The nanobody in this study covered a largely helical surface of a Planctomycetaceae lipoprotein, where alanine, valine and leucine side chains lie among charged and polar ones. All structures and outcomes were computed, with each verdict resting on a model's rating of the predicted interface and none on experiment.

Target sequence: MARISRPTIVLLCLLMLTGCGYGEVSPQTYELAKAIHNVSSRQQAEKLPQVNELIASSLKEGQISEQEAEWLRTIVAHADEGDWEEAAKQSRRIMEDQVQY

Starting nanobody: QVQLVESGGGLVQAGDSLRLSCAASGRTFSIYSMGWFRQALGKEREFVAVINHSGTSTYYTDSVKGRFTISRDNAKNTVYLQMNSLKPEDTAVYYCARAQDILQPLPTDESDYAYWGQGTQVTVSS

Predicted complex (target, then binder):
């Protein structure tokens, strides 16, 4: 009897996602991605200034890399333009891509 | 996993000063607001002070304003409470706490905090 289990399905999905997406990120970037996802899912435009402040201060303090800051700023730009769905999708993808590390 | 450890409590006389420290573990300290709360015997735990992630903004409960100063050192993962002109009414167990939501910079409600230290006793005799 062939057993199609959740681990088998998960493995196939992970293989299909390899090579496309974000690299390994710092813990701060992960927390910022989670915050952006929450803001975007709830369309809370009033919270975007604080998000930008945290990105800027984290970069200045050396807690995130310039690459990580660029990824986060690009996602926030989607939200600034009203594309909340894309902002939520990309911020979620940062978090999902950390599973293989 | 975040752990918070307070230190610096003790027995002092009214008018004295005392400095509390709170050492935080973990790699994301620098993006979270940090607070101090206190609980006197037989009373509810109450807000004392909060500082935002960068240390640029603070807020104090009225009874300590002008006497207490909250500060932080992100390089040392440490938050401080400088307590001057201590009064017997300041007698309490003091707790350090880390805010839950990085997008709420100066939370004052106990429910806004997810991680707590074990507390340090401050006793001010008259």
């Amino acid at each position: 009897m062939a057993r199609i289990s959740r681990p088998t399905i998960v493995l196939l999905c992970l293989l299909m996602l390899t090579g496309c997406g974000y690299g390994e990120v710092s813990p701060q970037t992960y927390e910022l991605a989670k915050a952006i996802h929450n803001v975007s899912s709830r369309q809370q435009a009033e919270k975007l200034p604080q998000v930008n402040e945290l990105i800027a201060s984290s970069l200045k303090e050396g807690q995130i890399s310039e690459q990580e800051a660029e990824w986060l700023r690009t996602i926030v730009a989607h939200a600034d333009e009203g594309d909340w769905e894309e902002a939520a999708k990309q911020s979620r993808r940062i978090m999902e891509d950390q599973v293989q590390y | 996993q975040v752990q918070l450890v307070e230190s610096g409590g003790g027995l002092v006389q009214a008018g004295d000063s005392l400095r509390l420290s709170c050492a935080a573990s973990g790699r994301t300290f620098s993006i979270y607001s940090m607070g101090w709360f206190r609980q006197a015997l037989g009373k509810e735990r109450e807000f004392v002070a909060v500082i935002n992630h960068s240390g640029t903004s603070t807020y104090y409960t009225d009874s300590v304003k002008g006497r207490f100063t909250i500060s932080r050192d992100n390089a040392k993962n440490t938050v401080y409470l400088q307590m001057n002109s201590l009064k017997p009414e300041d007698t309490a167990v003091y707790y350090c706490a880390r805010a839950q939501d990085i997008l709420q910079p100066l939370p004052t409600d106990e429910s806004d905090y997810a991680y707590w230290g074990q507390g340090t006793q401050v006793t001010v005799s008259s």

Residues are numbered sequentially along each chain, without an antibody numbering scheme. Replacements were made only in the binder, and each design was compared with the parent sequence, meaning the best found up to that point.

## Design 1

Replacing Thr28 with Leu, Ile31 with Asn and Ile102 with Lys made predicted binding much weaker. No reliable binding pose emerged. In the parent, both CDR1 residues had rested against target Glu31, and Ile102 in CDR3 against target Ala35 and Leu54. A charge on that nonpolar patch was plausibly costly, although it was not tested alone.

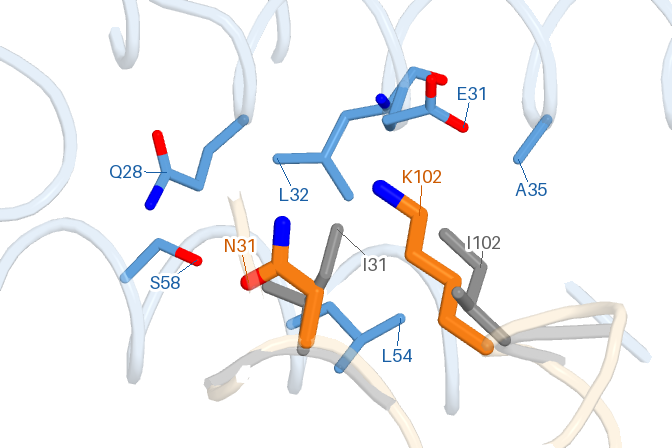
Ile102 to Lys and Ile31 to Asn, overlaid on the parent pose near target Glu31, Ala35 and Leu54, with old side chains gray, new ones orange and target residues blue. The close-ups each come from a single predicted structure, whose polar contacts are dashed; the text counts only contacts that most of the models share.

## Design 2

Arg27 to Ser, Ile31 to Ala and Leu103 to Asp gave a design far inferior by the score. Its placement on the target was uncertain. The CDR1 replacements shortened side chains that had touched target Pro27 and Glu31. Leu103 had lain among target Ala35, Lys47, Gln50 and Val51, where a carboxylate would probably be poorly solvated despite the nearby lysine.

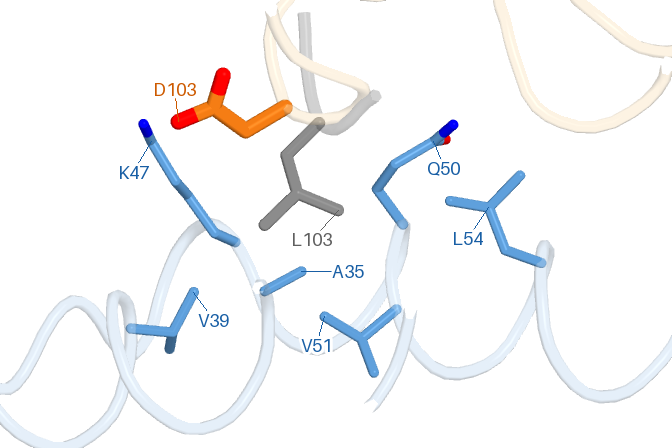
Leu103 to Asp, overlaid on the parent pose beside target Ala35, Lys47, Gln50 and Val51.

## Design 3

With Ser30 to Leu, Tyr32 to Ile and Leu103 to Asn, predicted binding fell sharply. The model found no convincing complex. Ser30 had only grazed the target, but Tyr32 had hydrogen-bonded to target Glu31, which an isoleucine side chain cannot do. Asn103 also put a polar amide where leucine had supplied hydrophobic contact.

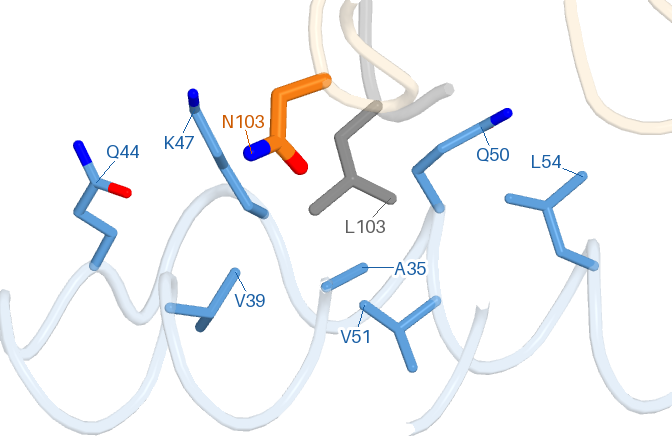
Leu103 to Asn, overlaid on the parent pose near target Ala35, Val39 and Val51.

## Design 4

The combination of Ser30 to Arg, His53 to Asn and Ile102 to Tyr was greatly inferior by the score. No pose could be trusted. His53 in CDR2 had lain against target Glu53 and Leu54 and hydrogen-bonded to target Ser57. Asparagine may have covered less of that surface, while tyrosine may have crowded the site of Ile102.

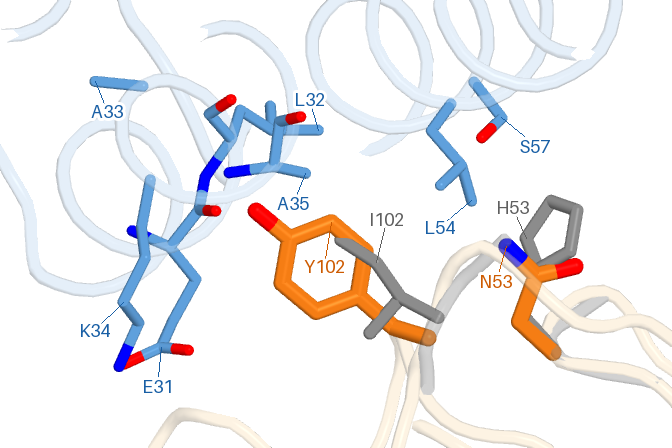
Ile102 to Tyr and His53 to Asn, overlaid on the parent pose with target Ala35, Leu54 and Ser57.

## Design 5

Ser30 to Ile, Asp101 to Ala and Leu103 to Val weakened predicted binding severely. The binder had no well-defined position. Alanine could not retain the salt bridge from Asp101 to target Lys47, and valine, though hydrophobic, has less reach than leucine. Either loss could have contributed.

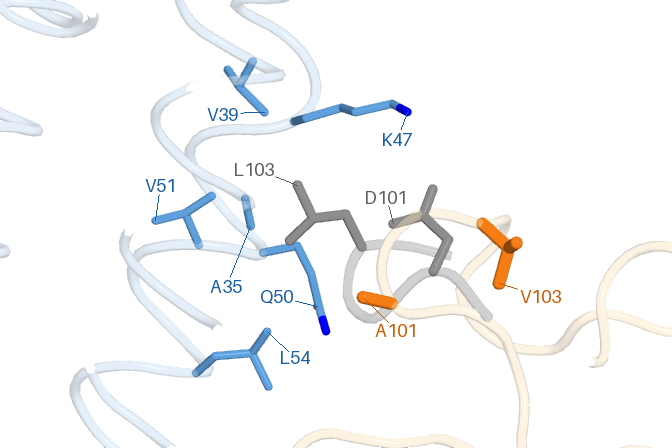
Leu103 to Val and Asp101 to Ala, overlaid on the parent pose near target Lys47 and Val51.

## Design 6

Three CDR3 replacements, Asp101 to Ser, Leu103 to Ile and Pro105 to Arg, produced far weaker predicted binding. The docking was unreliable. The acidic partner of target Lys47 was removed, and the side chain at 103 now branched closer to the backbone. Pro105 had scarcely met target Gln50, but its ring may have helped shape the loop.

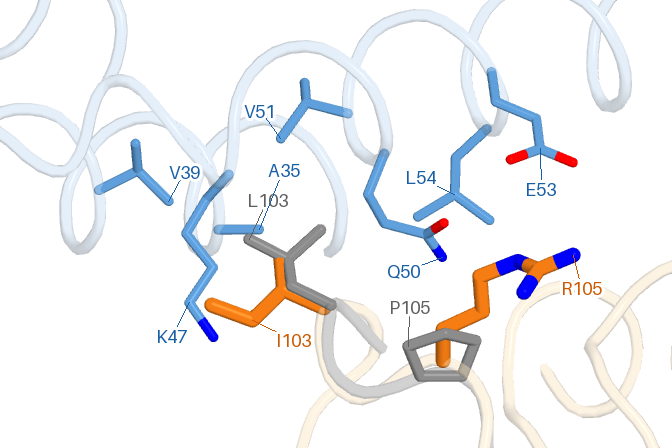
Leu103 to Ile and Pro105 to Arg, with target Lys47, Gln50 and Val51.

## Design 7

His53 to Phe, Asp101 to Tyr and Leu103 to Gln left the design well below its parent by the score. No credible arrangement was predicted. Phenylalanine lacked the ring nitrogens available to bond with target Ser57, tyrosine lacked the charge to pair with target Lys47, and glutamine brought polarity toward target Val51. Their effects could not be separated.

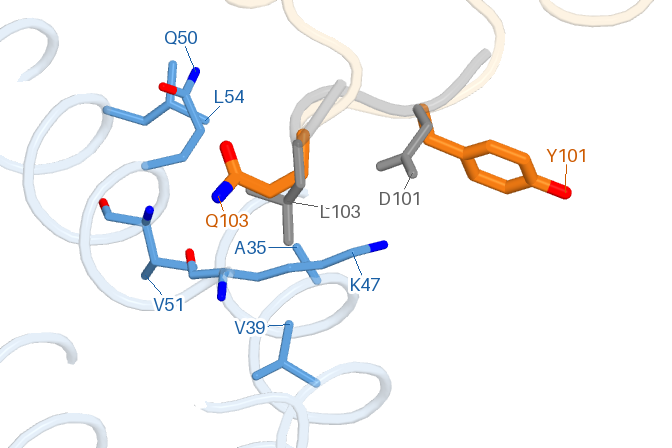
Leu103 to Gln and Asp101 to Tyr, overlaid on the parent pose near target Lys47, Gln50 and Val51.

## Design 8

The single replacement His53 to Arg made predicted binding much weaker. It was enough to cost the model its confidence in the pose. A long, flexible cation apparently could not reproduce the compact ring's fit against target Leu54 and Ser57, even with the acidic target Glu53 close by.

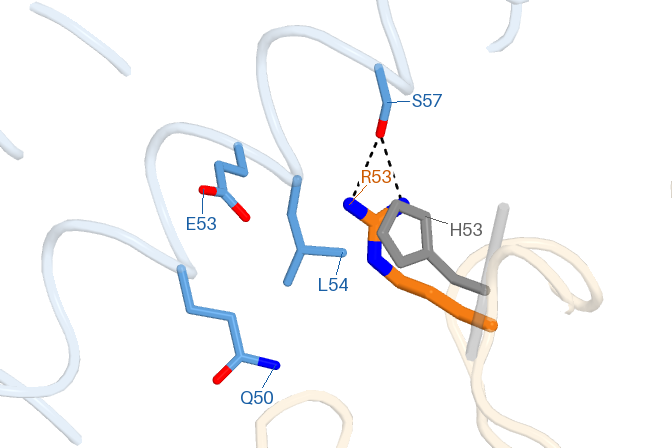
His53 to Arg, with target Glu53, Leu54 and Ser57.

## Design 9

Arg27 to Lys, His53 to Tyr and Ile102 to Phe together proved far inferior by the score. The binding mode was unresolved. Lysine preserved the charge beside target Pro27, but the other two replacements enlarged side chains that both touched target Leu54, suggesting crowding there.

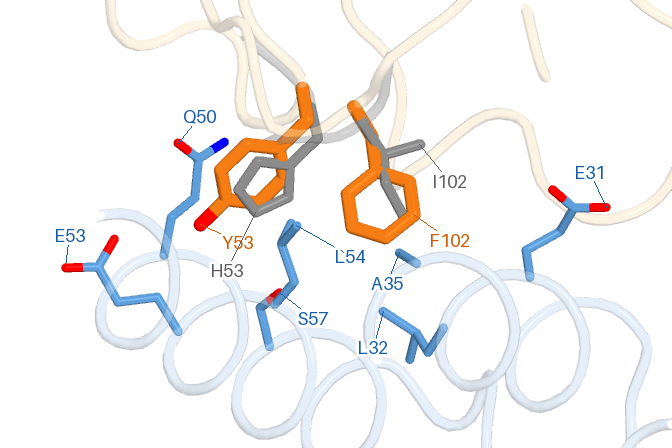
Ile102 to Phe and His53 to Tyr, with target Ala35, Leu54 and Ser57.

## Design 10

Leu103 to Trp alone caused a large drop in predicted binding. No dependable pose remained. Hydrophobicity was therefore insufficient, and the indole was probably too bulky for the space that leucine had filled among target Ala35, Lys47, Gln50 and Val51.

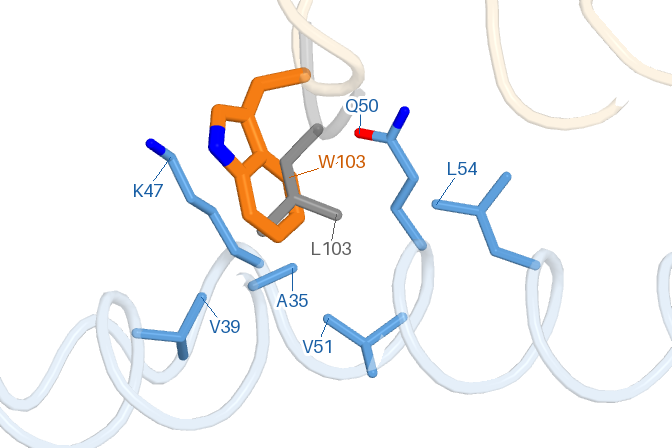
Leu103 to Trp, with target Ala35, Lys47, Gln50 and Val51.

## Design 11

Ser54 to Asn in CDR2 made predicted binding stronger. Serine had made no consistent contact, whereas asparagine hydrogen-bonded to target Glu53, presumably because its amide reached further. CDR1 contacts also shifted: binder Ser30 gained a hydrogen bond to target Gln28, Ile31 gained contact with target Gln28 and Leu54, and Arg27 lost its backbone bond to Gln28. This design became the parent sequence.

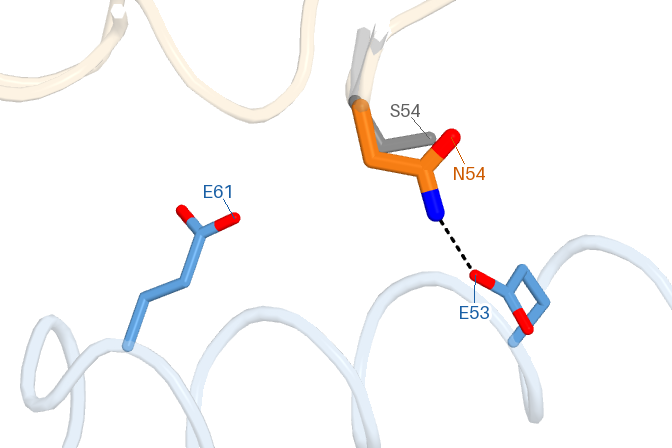
Ser54 to Asn, with target Glu53 and Glu61.

## Design 12

Ile31 to Leu, Tyr32 to Trp and Asp109 to Glu yielded a design superior by the score. Leu31 kept the contacts with target Gln28, Glu31 and Leu54 and added target Leu32, perhaps because its more distant branch point suited that nonpolar surface. Trp32 only brushed target Glu31, so the tyrosine's hydrogen bond was dispensable in this combination. Position 109 had no lasting contact before or after. No replacement could be credited individually, and all three were carried forward.

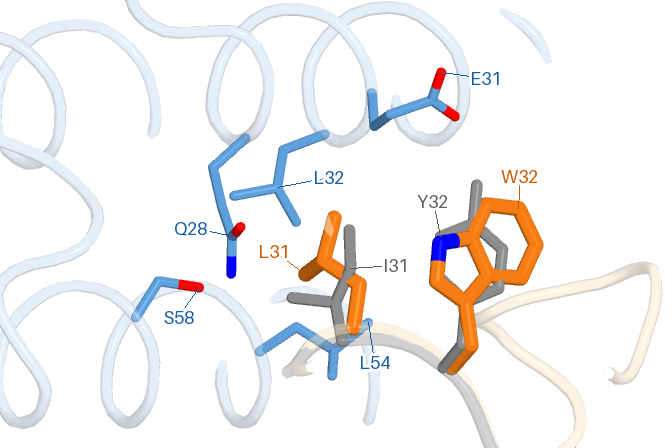
Ile31 to Leu and Tyr32 to Trp, with target Gln28, Glu31, Leu32 and Leu54.

## Design 13

After Ser33 to Ala, Thr56 to Ser and Gln104 to Asn, predicted binding was stronger. These positions, one in each CDR, made no persistent target contact in either form, so contacts did not explain the gain. An effect on loop conformation was possible. All three entered the parent sequence.

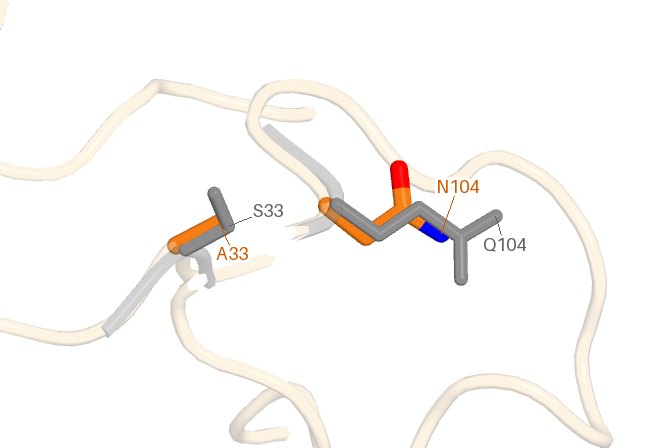
Ser33 to Ala and Gln104 to Asn, with no target residue near enough to be drawn.

## Design 14

Ser30 to Asn was inferior by the score. Asparagine kept the hydrogen bond to target Gln28, added one to target Glu61, and lay against target Glu61 and Gln63. The extra contacts did not account for the decline, though desolvating these polar groups may have cost more than it returned. Ser30 was retained.

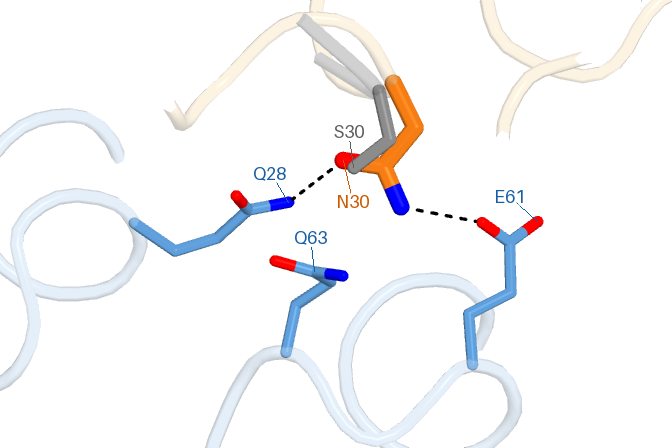
Ser30 to Asn, with target Gln28, Glu61 and Gln63.

## Design 15

His53 to Arg, now made in the current parent sequence, weakened predicted binding greatly. Arginine still touched target Leu54 and formed a salt bridge with target Glu61, but gave up the histidine's hydrogen bonds to target Glu53 and Ser57. Contacts elsewhere were rearranged: binder Arg27 and Thr28 engaged target Gln28, while Ser30 lost its bond to it, and target Leu32 exchanged binder Leu31 for Ile102. The salt bridge evidently did not compensate, and histidine stayed.

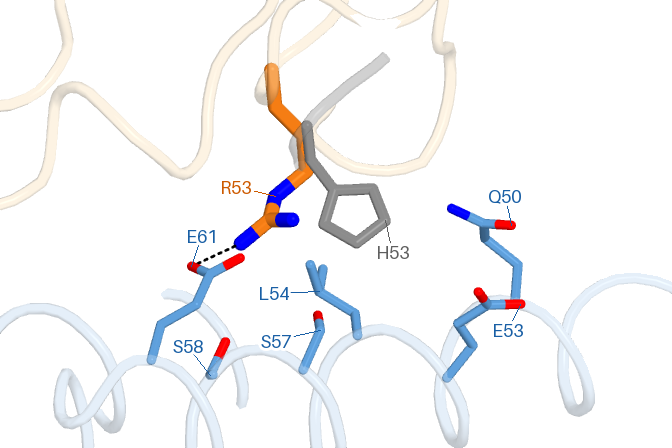
His53 to Arg, with target Glu53, Leu54, Ser57 and Glu61.

## Design 16

His53 to Trp, Asn104 to Gln and Leu106 to Pro gave a design far inferior by the score. Tryptophan lay against target Glu53, Leu54 and Ser57 but made neither of the histidine's hydrogen bonds. Gln104 just reached target Lys47, and position 106 remained without steady contact. The lost bonds were a plausible cause, although proline could also have distorted CDR3.

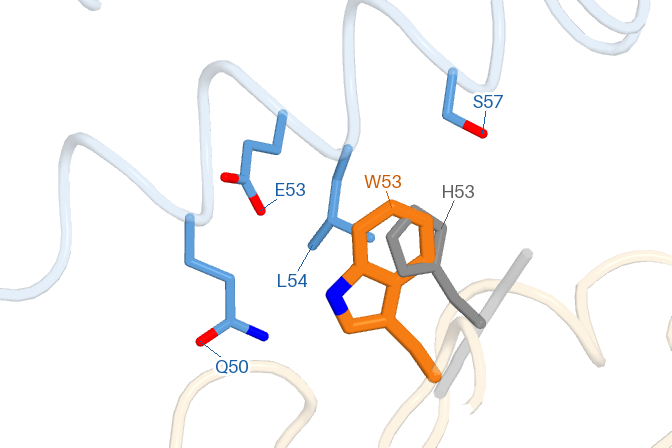
His53 to Trp, with target Glu53, Leu54 and Ser57.

## Final sequence and interface preferences

Design 13 was the best overall, with far stronger predicted binding than the starting nanobody. It carried Leu31, Trp32, Ala33, Asn54, Ser56, Asn104 and Glu109.

Final nanobody: QVQLVESGGGLVQAGDSLRLSCAASGRTFSLWAMGWFRQALGKEREFVAVINHNGSSTYYTDSVKGRFTISRDNAKNTVYLQMNSLKPEDTAVYYCARAQDILNPLPTEESDYAYWGQGTQVTVSS

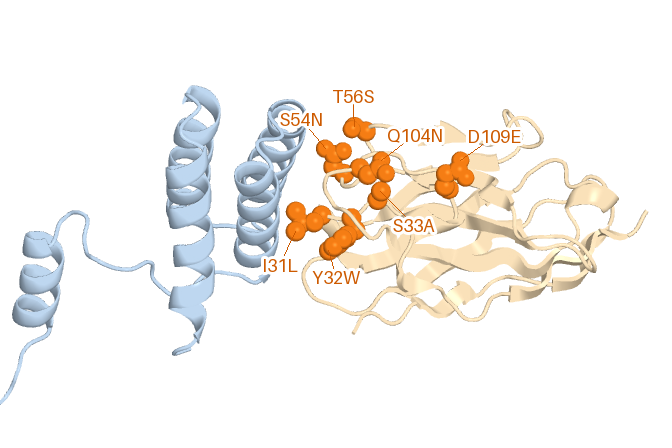
The final complex, with the target pale blue, the binder pale orange and side chains differing from the start shown as orange spheres.

The predictions favored medium-sized aliphatic side chains on the target's nonpolar surface. Binder Leu31 covered target Leu32 and Leu54, Ile102 covered target Ala35 and Leu54 while its backbone bonded to target Gln50, and Leu103 sat against target Ala35, Lys47, Gln50 and Val51. Every design altering 102 or 103 fared much worse, although only Trp103 was tested alone.

Around these, the predictions favored compact hydrogen-bonding residues: binder His53 for target Glu53 and Ser57, Asn54 for target Glu53, and Ser30 for target Gln28. Binder Arg27 and Thr28 covered target Pro27. The initial salt bridge from binder Asp101 was not among the final contacts, and its importance was never isolated. The clearest choices to avoid were arginine at 53, tryptophan at 103 and asparagine at 30, and neither design that reached target Glu61 with a new bond improved predicted binding.